# Substitutions at the interface between a nanobody and MazF

The target was the mRNA interferase MazF from the Bacteroidota/Chlorobiota group.

Target sequence: MTKGKIILVPFPFDDFSGAKVRPAVCLTNEIGFYNHVVIAFISSQLPPSLEPTDVLIEKKSKDFKPTGLSVDSVIKLHKIVTIPKNLIKRQLGFLSTMQQTEIDKKLKILFDL

Starting nanobody sequence, numbered sequentially along the chain: EVKLVESGGGLVQPGGSLRLSCAASGFILLELIIGWYRQTPGKQRDLVADINRGDNYEYGDSVKGRFTISRDNTKNTVYLQMNSLKPEDTAVYYCAALVFDPDNTTYWGQGTQVTVSS

The two are predicted to dock like this:
Amino acid sequence: MTKGKIILVPFPFDDFSGAKVRPAVCLTNEIGFYNHVVIAFISSQLPPSLEPTDVLIEKKSKDFKPTGLSVDSVIKLHKIVTIPKNLIKRQLGFLSTMQQTEIDKKLKILFDL
Amino acid sequence: EVKLVESGGGLVQPGGSLRLSCAASGFILLELIIGWYRQTPGKQRDLVADINRGDNYEYGDSVKGRFTISRDNTKNTVYLQMNSLKPEDTAVYYCAALVFDPDNTTYWGQGTQVTVSS
């Protein structure tokens, strides 16, 4: 089951070196025969003001260490992409139940539901 | 600036042991994953072992049970204990760290040669 996992996914490159990777959170479990997963990207760059659907992950939070992240981070819920599960390079960690509940609420806001 | 310095490579007989060290400097607990890759001539770099911030380990299939990765956070150093070495383990071993900076940069050391021969 993938939902709530924090993962590394490849990033497109314009040369022949190895792919760069980006952290993301899995928003869904595996979907369909081909095991697709919907993800949202995570940024280490904290903006001056958060978007209403941004989810802040603070280093000081008791829930921080299980995420496998290293610094204050923002989940950019509007930056959604669907990938095949086998594109996932590595699992870094996972969100707590509380953090996943916050994401669920903000996904409703994102989609005006 | 991020800097990774490998040490501990050398020549060893089959069945022998080596311990590689990777001293990291220039980042303050920013890495998401740190570990070891190896490369033989004409081939791509293969994962040997890595460790994430949650102390979860990943090993290449050919080294499981023989190699052990560990980390000393007080020294910012990662170790690779290599036991029961085989000629097939001969390679240049690189330390690599994925840092969660704005560019998500992977930093590499210069590599250390490990040669296993009778």

All structures and outcomes below were computed, and none was measured.

## CDR3 and neighbouring binder positions

The first candidate carried Phe100Asp in CDR3, where the binder's phenylalanine lay against target Pro23, Ile42, Ser43, Ser44 and Leu69. Benchmarked against the starting design, it ranked far lower for predicted binding. The variant could not be placed reliably on MazF, probably because a small, charged side chain is a poor replacement for a ring covering a partly nonpolar surface.

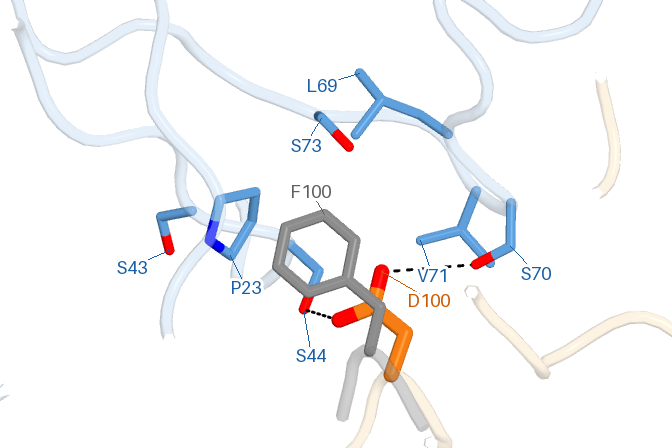
Phe100Asp is shown with the old side chain in gray, the new one in orange and target residues, including Pro23, Ser44 and Leu69, in blue. The close-ups each come from a single predicted structure, whose polar contacts are dashed; the text goes by what most predictions agree on, which may be fewer bonds.

Asn104Glu altered a CDR3 residue that only grazed target Val21, Arg22 and Pro23. Predicted affinity stood below that of the running best. No dependable binding geometry emerged, so there was no evidence that the glutamate paired with the nearby target arginine.

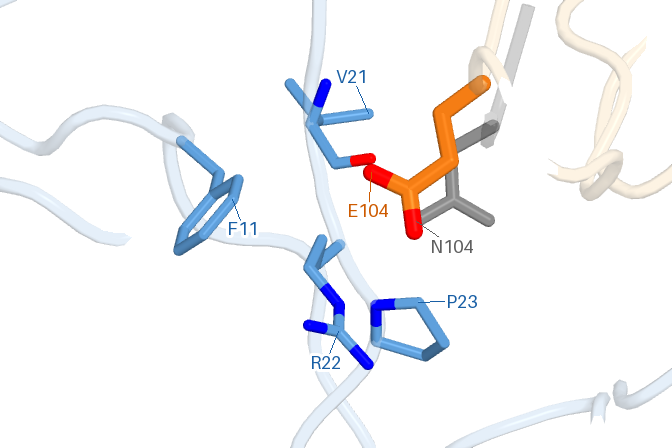
Asn104Glu is shown with target Phe11, Val21, Arg22 and Pro23.

In CDR2, Ile51Leu replaced a residue in marginal contact with target Arg90. The prediction was that binding went down, and the arrangement of the complex was uncertain. So little contact did not explain the loss, although the change in branching may have disturbed packing within the nanobody.

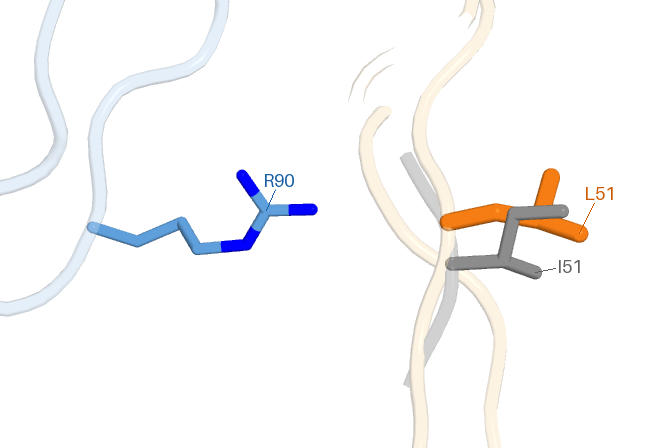
Ile51Leu is shown with target Arg90.

Ile33Lys + Phe100Leu changed both the CDR1 isoleucine resting on target Leu8, Arg90 and Leu92 and the CDR3 ring beside target Pro23 and Leu69. Carrying the pair, the binder was predicted to interact far more weakly than the running best, and it had no well-defined placement. Lysine plausibly suited neither the target's leucines nor its arginine, and leucine offers less surface than phenylalanine, but the two effects could not be separated.

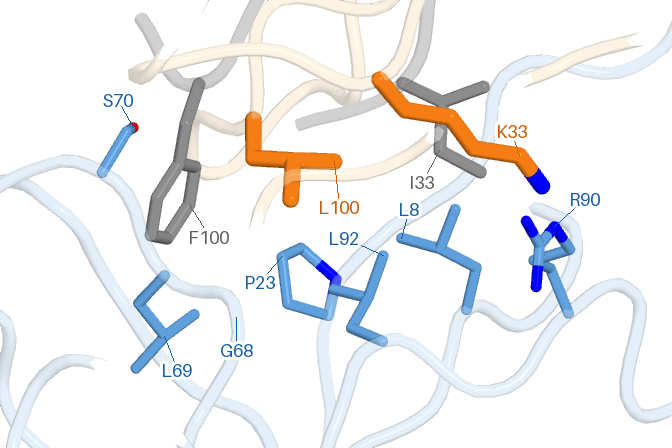
Ile33Lys + Phe100Leu is laid onto the earlier design's pose, near target Leu8, Pro23, Leu69, Arg90 and Leu92.

Leu98Ile modified a CDR3 side chain that sat against the target strand residues Leu8 and Val21. The variant ranked lower for predicted binding than the running best and gave no trustworthy model of the complex. Because the two residues are similarly hydrophobic, the result suggested that shape mattered here.

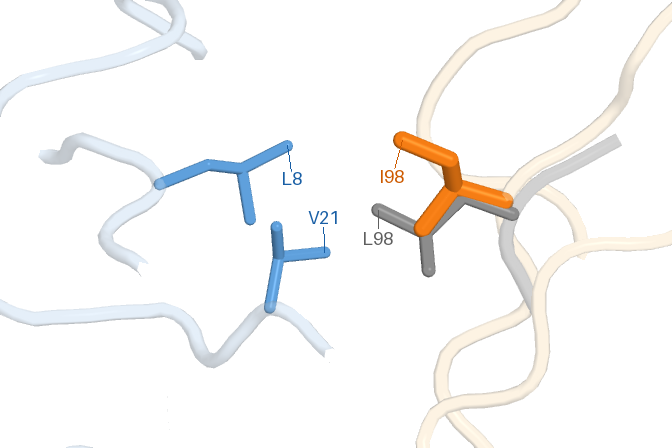
Leu98Ile is shown with target Leu8 and Val21.

## The target's Arg90 strand and the surface around Leu69

Tyr57Thr removed a CDR2 ring that made only glancing contact with target Arg90. Computed affinity stood above that of the running best, and the substitution was carried forward. Threonine was just as peripheral, and binder Ile33 lost its contact with target Leu8, so the contacts did not account for the gain. Threonine's preference for extended backbone may have helped support CDR2.

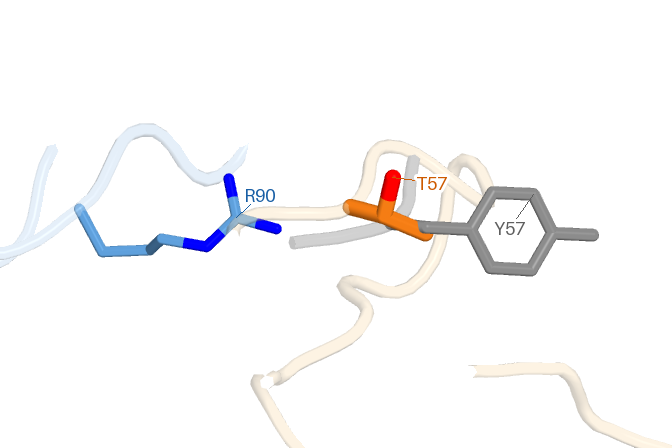
Tyr57Thr is shown with target Arg90.

The next candidate added Asn52Trp + Phe100Met. Binder Asn52 in CDR2 had hydrogen-bonded to the backbone of target Gln91, while binder Phe100 covered the patch around target Pro23 and Leu69. Predicted binding fell sharply, and no reliable complex was obtained. Tryptophan may have been too large for a close approach to the backbone, and flexible methionine may have fitted less well than a flat ring, but neither was tested alone.

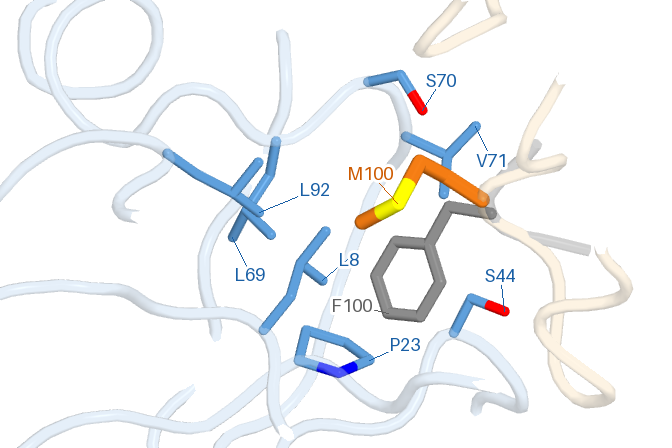
Phe100Met is shown with target residues including Pro23, Ser44, Leu69 and Val71.

Ile33Phe + Asn52His enlarged two binder residues facing the same strand, the first touching target Arg90 and Leu92 and the second bonded to the backbone of target Gln91. With both, the modelled interaction was much weaker than that of the running best. The binder's position was unresolved. Crowding against the strand was a reasonable explanation, though either ring could have been responsible.

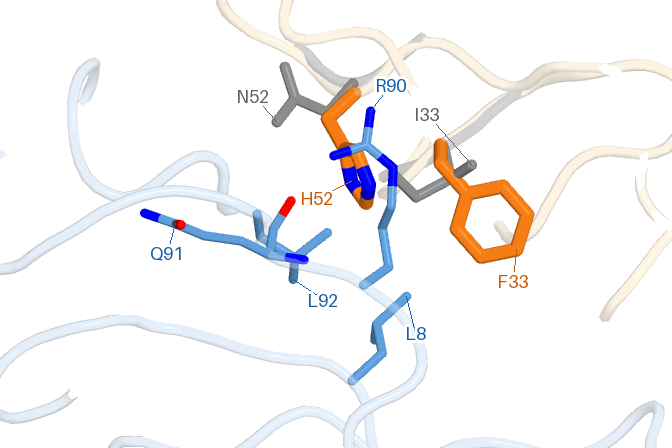
Ile33Phe + Asn52His is laid onto the earlier design's pose, with target Leu8, Arg90, Gln91 and Leu92.

Asn56Asp placed a charge on a CDR2 residue that hydrogen-bonded to target Arg90 through both its backbone and its side chain. Benchmarked against the running best, the variant ranked lower for predicted binding. Aspartate kept the backbone bond and formed a salt bridge with the arginine. Binder Asp50 and Glu58 already paired with that residue, so another carboxylate may have cost more in repulsion and lost hydration than it returned.

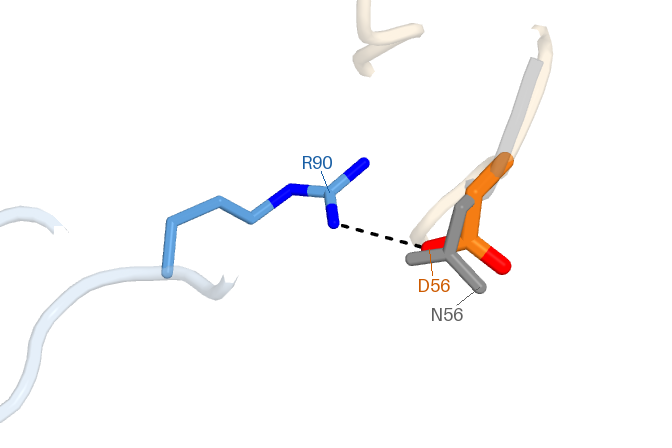
Asn56Asp is shown with target Arg90.

Leu32Tyr + Phe100Arg replaced the CDR1 leucine that lay against target Leu69 and Leu92, together with the CDR3 ring that also met target Leu69. Expected affinity stood far below that of the running best, and the new contacts could not be assigned with confidence. Both substitutions brought polar groups to largely nonpolar contacts, a likely penalty that could not be apportioned between them.

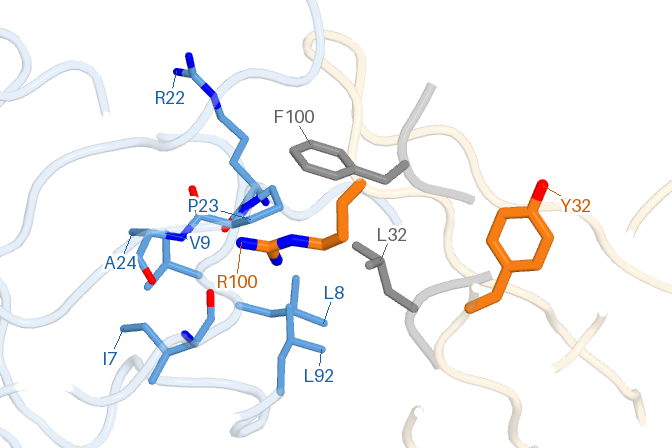
Leu32Tyr + Phe100Arg is laid onto the earlier design's pose, near target Leu8, Arg22, Pro23 and Leu92.

In Asp50Ser + Thr106Ser, the original CDR2 aspartate had lain against target Arg90 and formed a salt bridge with it, whereas the CDR3 threonine had no consistent target contact. The computed call was a large drop in binding, with no settled position for the nanobody. Loss of the salt bridge was the more obvious explanation, although the pairing left it unproven.

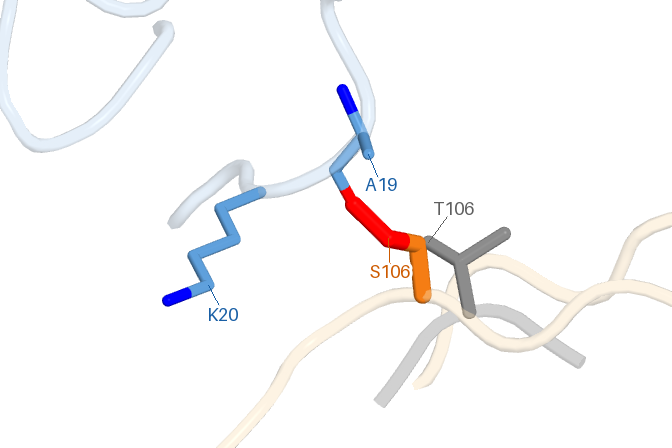
Thr106Ser is shown with target Ala19 and Lys20.

## The target loops at Ser70 and Gln45

Leu29Asp changed a CDR1 residue that only brushed target Ser70. Carrying it, the binder formed a stronger predicted interaction than the running best, and Asp29 was retained alongside Thr57. The aspartate scarcely reached target Ser70 either, so no new contact explained the result. A charged group may simply have suited this edge position better than a hydrophobic one.

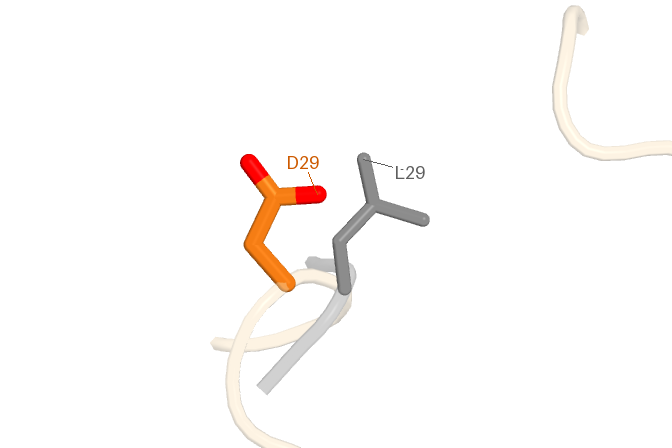
Leu29Asp is shown with no target residue close enough to be drawn.

Pro102Arg + Thr106Met altered two CDR3 residues, a proline resting on target Gln45 and a threonine with no stable partner on MazF. The variant ranked higher for predicted binding than the running best, and both substitutions were kept. Binder Arg102 preserved the contact with target Gln45 and added a hydrogen bond to it, while Met106 still had no regular contact. A long hydrogen-bond donor plausibly suited this polar loop, but neither substitution was isolated.

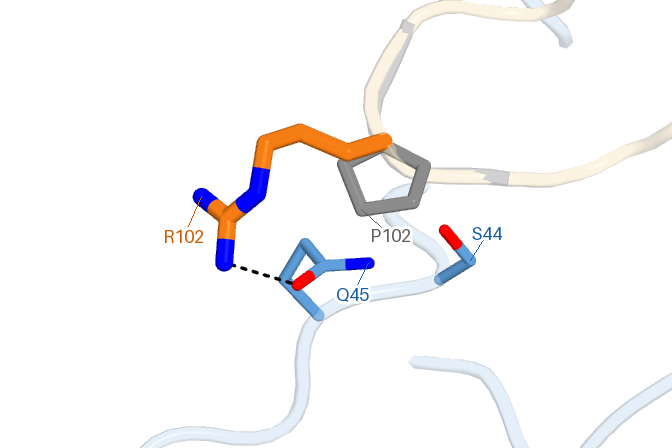
Pro102Arg is shown with target Ser44 and Gln45.

Glu31Ile removed a charge from a CDR1 position at the fringe of target Ser70. Predicted affinity stood about level with that of the running best, which remained unchanged. Isoleucine made equally little contact, consistent with neither side chain contributing much directly.

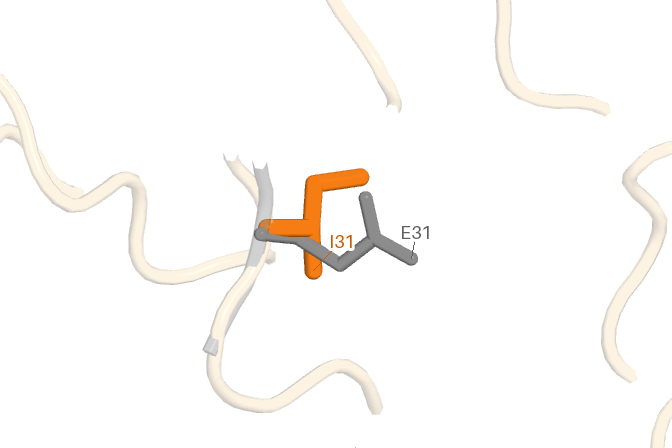
Glu31Ile is shown with no target residue near enough to appear.

Leu32Tyr + Arg53Phe involved CDR1 and CDR2. Binder Leu32 had touched target Leu69 and Leu92, while binder Arg53 lay along target Gly68 and Ser70 and hydrogen-bonded to the backbone of target Leu69. Predicted binding was down by a wide margin.

The nanobody shifted, bringing its Tyr32 against target Ser70 and its Phe53 against target Phe64, Leu69 and Ser70. Binder Glu31 gained contact with target Leu69 and hydrogen bonds to target Ser70. However, binder Asn52 lost its bond to target Gln91, and binder Leu98 left target Leu8 and Val21. The new loop contacts apparently did not compensate for those lost on the strands, and the shift could not be assigned to one substitution.

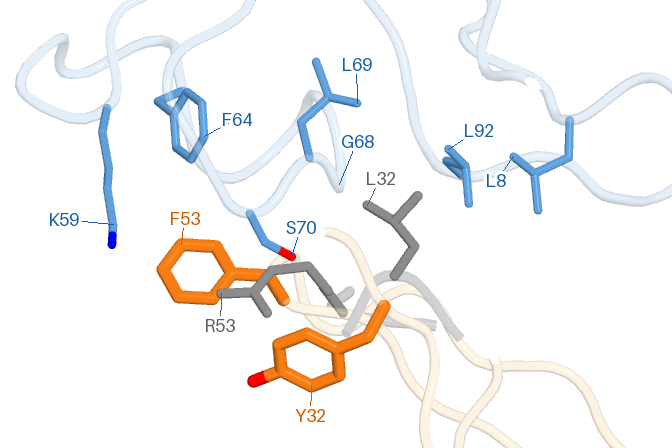
Leu32Tyr + Arg53Phe is shown with target residues including Phe64, Gly68, Leu69, Ser70 and Leu92.

## CDR2 at target Arg90

Glu31Ile + Asn56Ser combined the peripheral CDR1 substitution near target Ser70 with replacement of the CDR2 asparagine hydrogen-bonded to target Arg90. With this pair, the modelled interaction was stronger than that of the running best, and both were carried forward. Binder Ser56 kept the backbone and side-chain bonds to the arginine, and Ile31 remained marginal.

Since Glu31Ile alone had made little difference on the same background, the gain probably depended on Asn56Ser, by itself or in combination. A compact, neutral hydroxyl may have met the arginine more comfortably than asparagine, without the extra charge that aspartate had introduced.

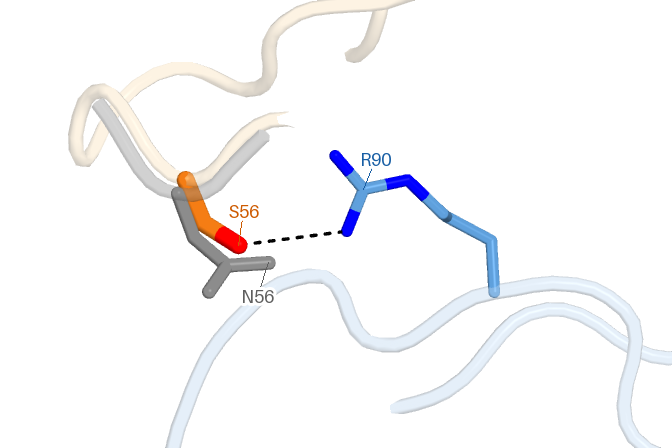
Asn56Ser is shown with target Arg90.

Asp50Trp exchanged the CDR2 carboxylate paired with target Arg90 for a large aromatic group. Benchmarked against the running best, the variant ranked far lower for predicted binding. Tryptophan still lay against the arginine, but the salt bridge was gone, binder Ser56 lost its hydrogen bonds to that residue, and binder Phe100 lost contact with target Val71. Together with the earlier serine-containing candidate, this suggested a need for negative charge at position 50, with bulk possibly adding to the disruption.

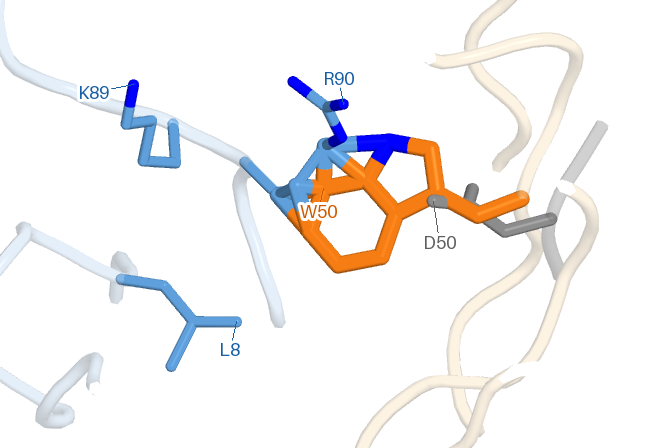
Asp50Trp is shown with target Leu8, Lys89 and Arg90.

## The interface as a whole

The best design overall carried Leu29Asp + Glu31Ile + Asn56Ser + Tyr57Thr + Pro102Arg + Thr106Met. It ranked far above the starting design for predicted binding, and its interface was modelled with confidence.

Final sequence: EVKLVESGGGLVQPGGSLRLSCAASGFIDLILIIGWYRQTPGKQRDLVADINRGDSTEYGDSVKGRFTISRDNTKNTVYLQMNSLKPEDTAVYYCAALVFDRDNTMYWGQGTQVTVSS

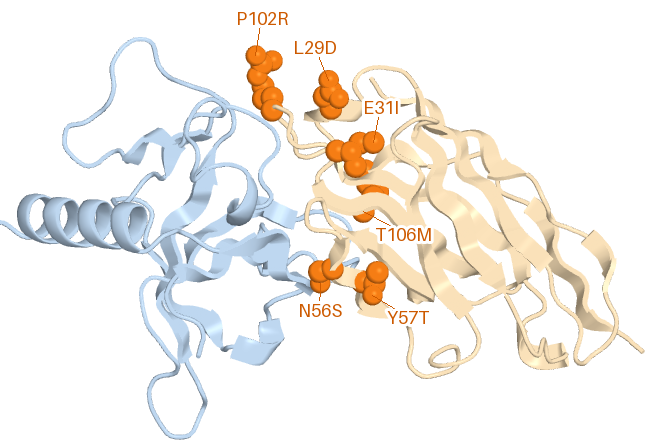
The final complex is shown with the target in pale blue, the binder in pale orange and the side chains that differ from the start as orange spheres.

The predictions favored a binder that surrounded target Arg90 with acidic side chains at positions 50 and 58 and a small, neutral hydrogen-bonding residue at 56. Binder Asn52 bonded to the backbone of target Gln91 and Leu92, and binder Arg53 to that of target Leu69. Nonpolar contact came from binder Leu32 and Ile33 around target Leu92, binder Leu98 on target Leu8 and Val21, and binder Phe100 across the patch containing target Pro23, Ile42, Leu69 and Val71. Support for binder positions 32, 33, 52 and 53 came from contacts and paired substitutions, and for 58 from contacts alone.

At the margins, the predictions favored aspartate at binder position 29, threonine at 57, and arginine at 102 together with methionine at 106. They also preferred keeping binder Ile51 and Asn104, the latter bonded to the backbone of target Val21 in the final model. They argued against removing the acid at 50, adding one at 56 or 104, giving up the ring at 100, changing the branching at 98, or introducing bulky rings where CDR1 and CDR2 already lay close against MazF.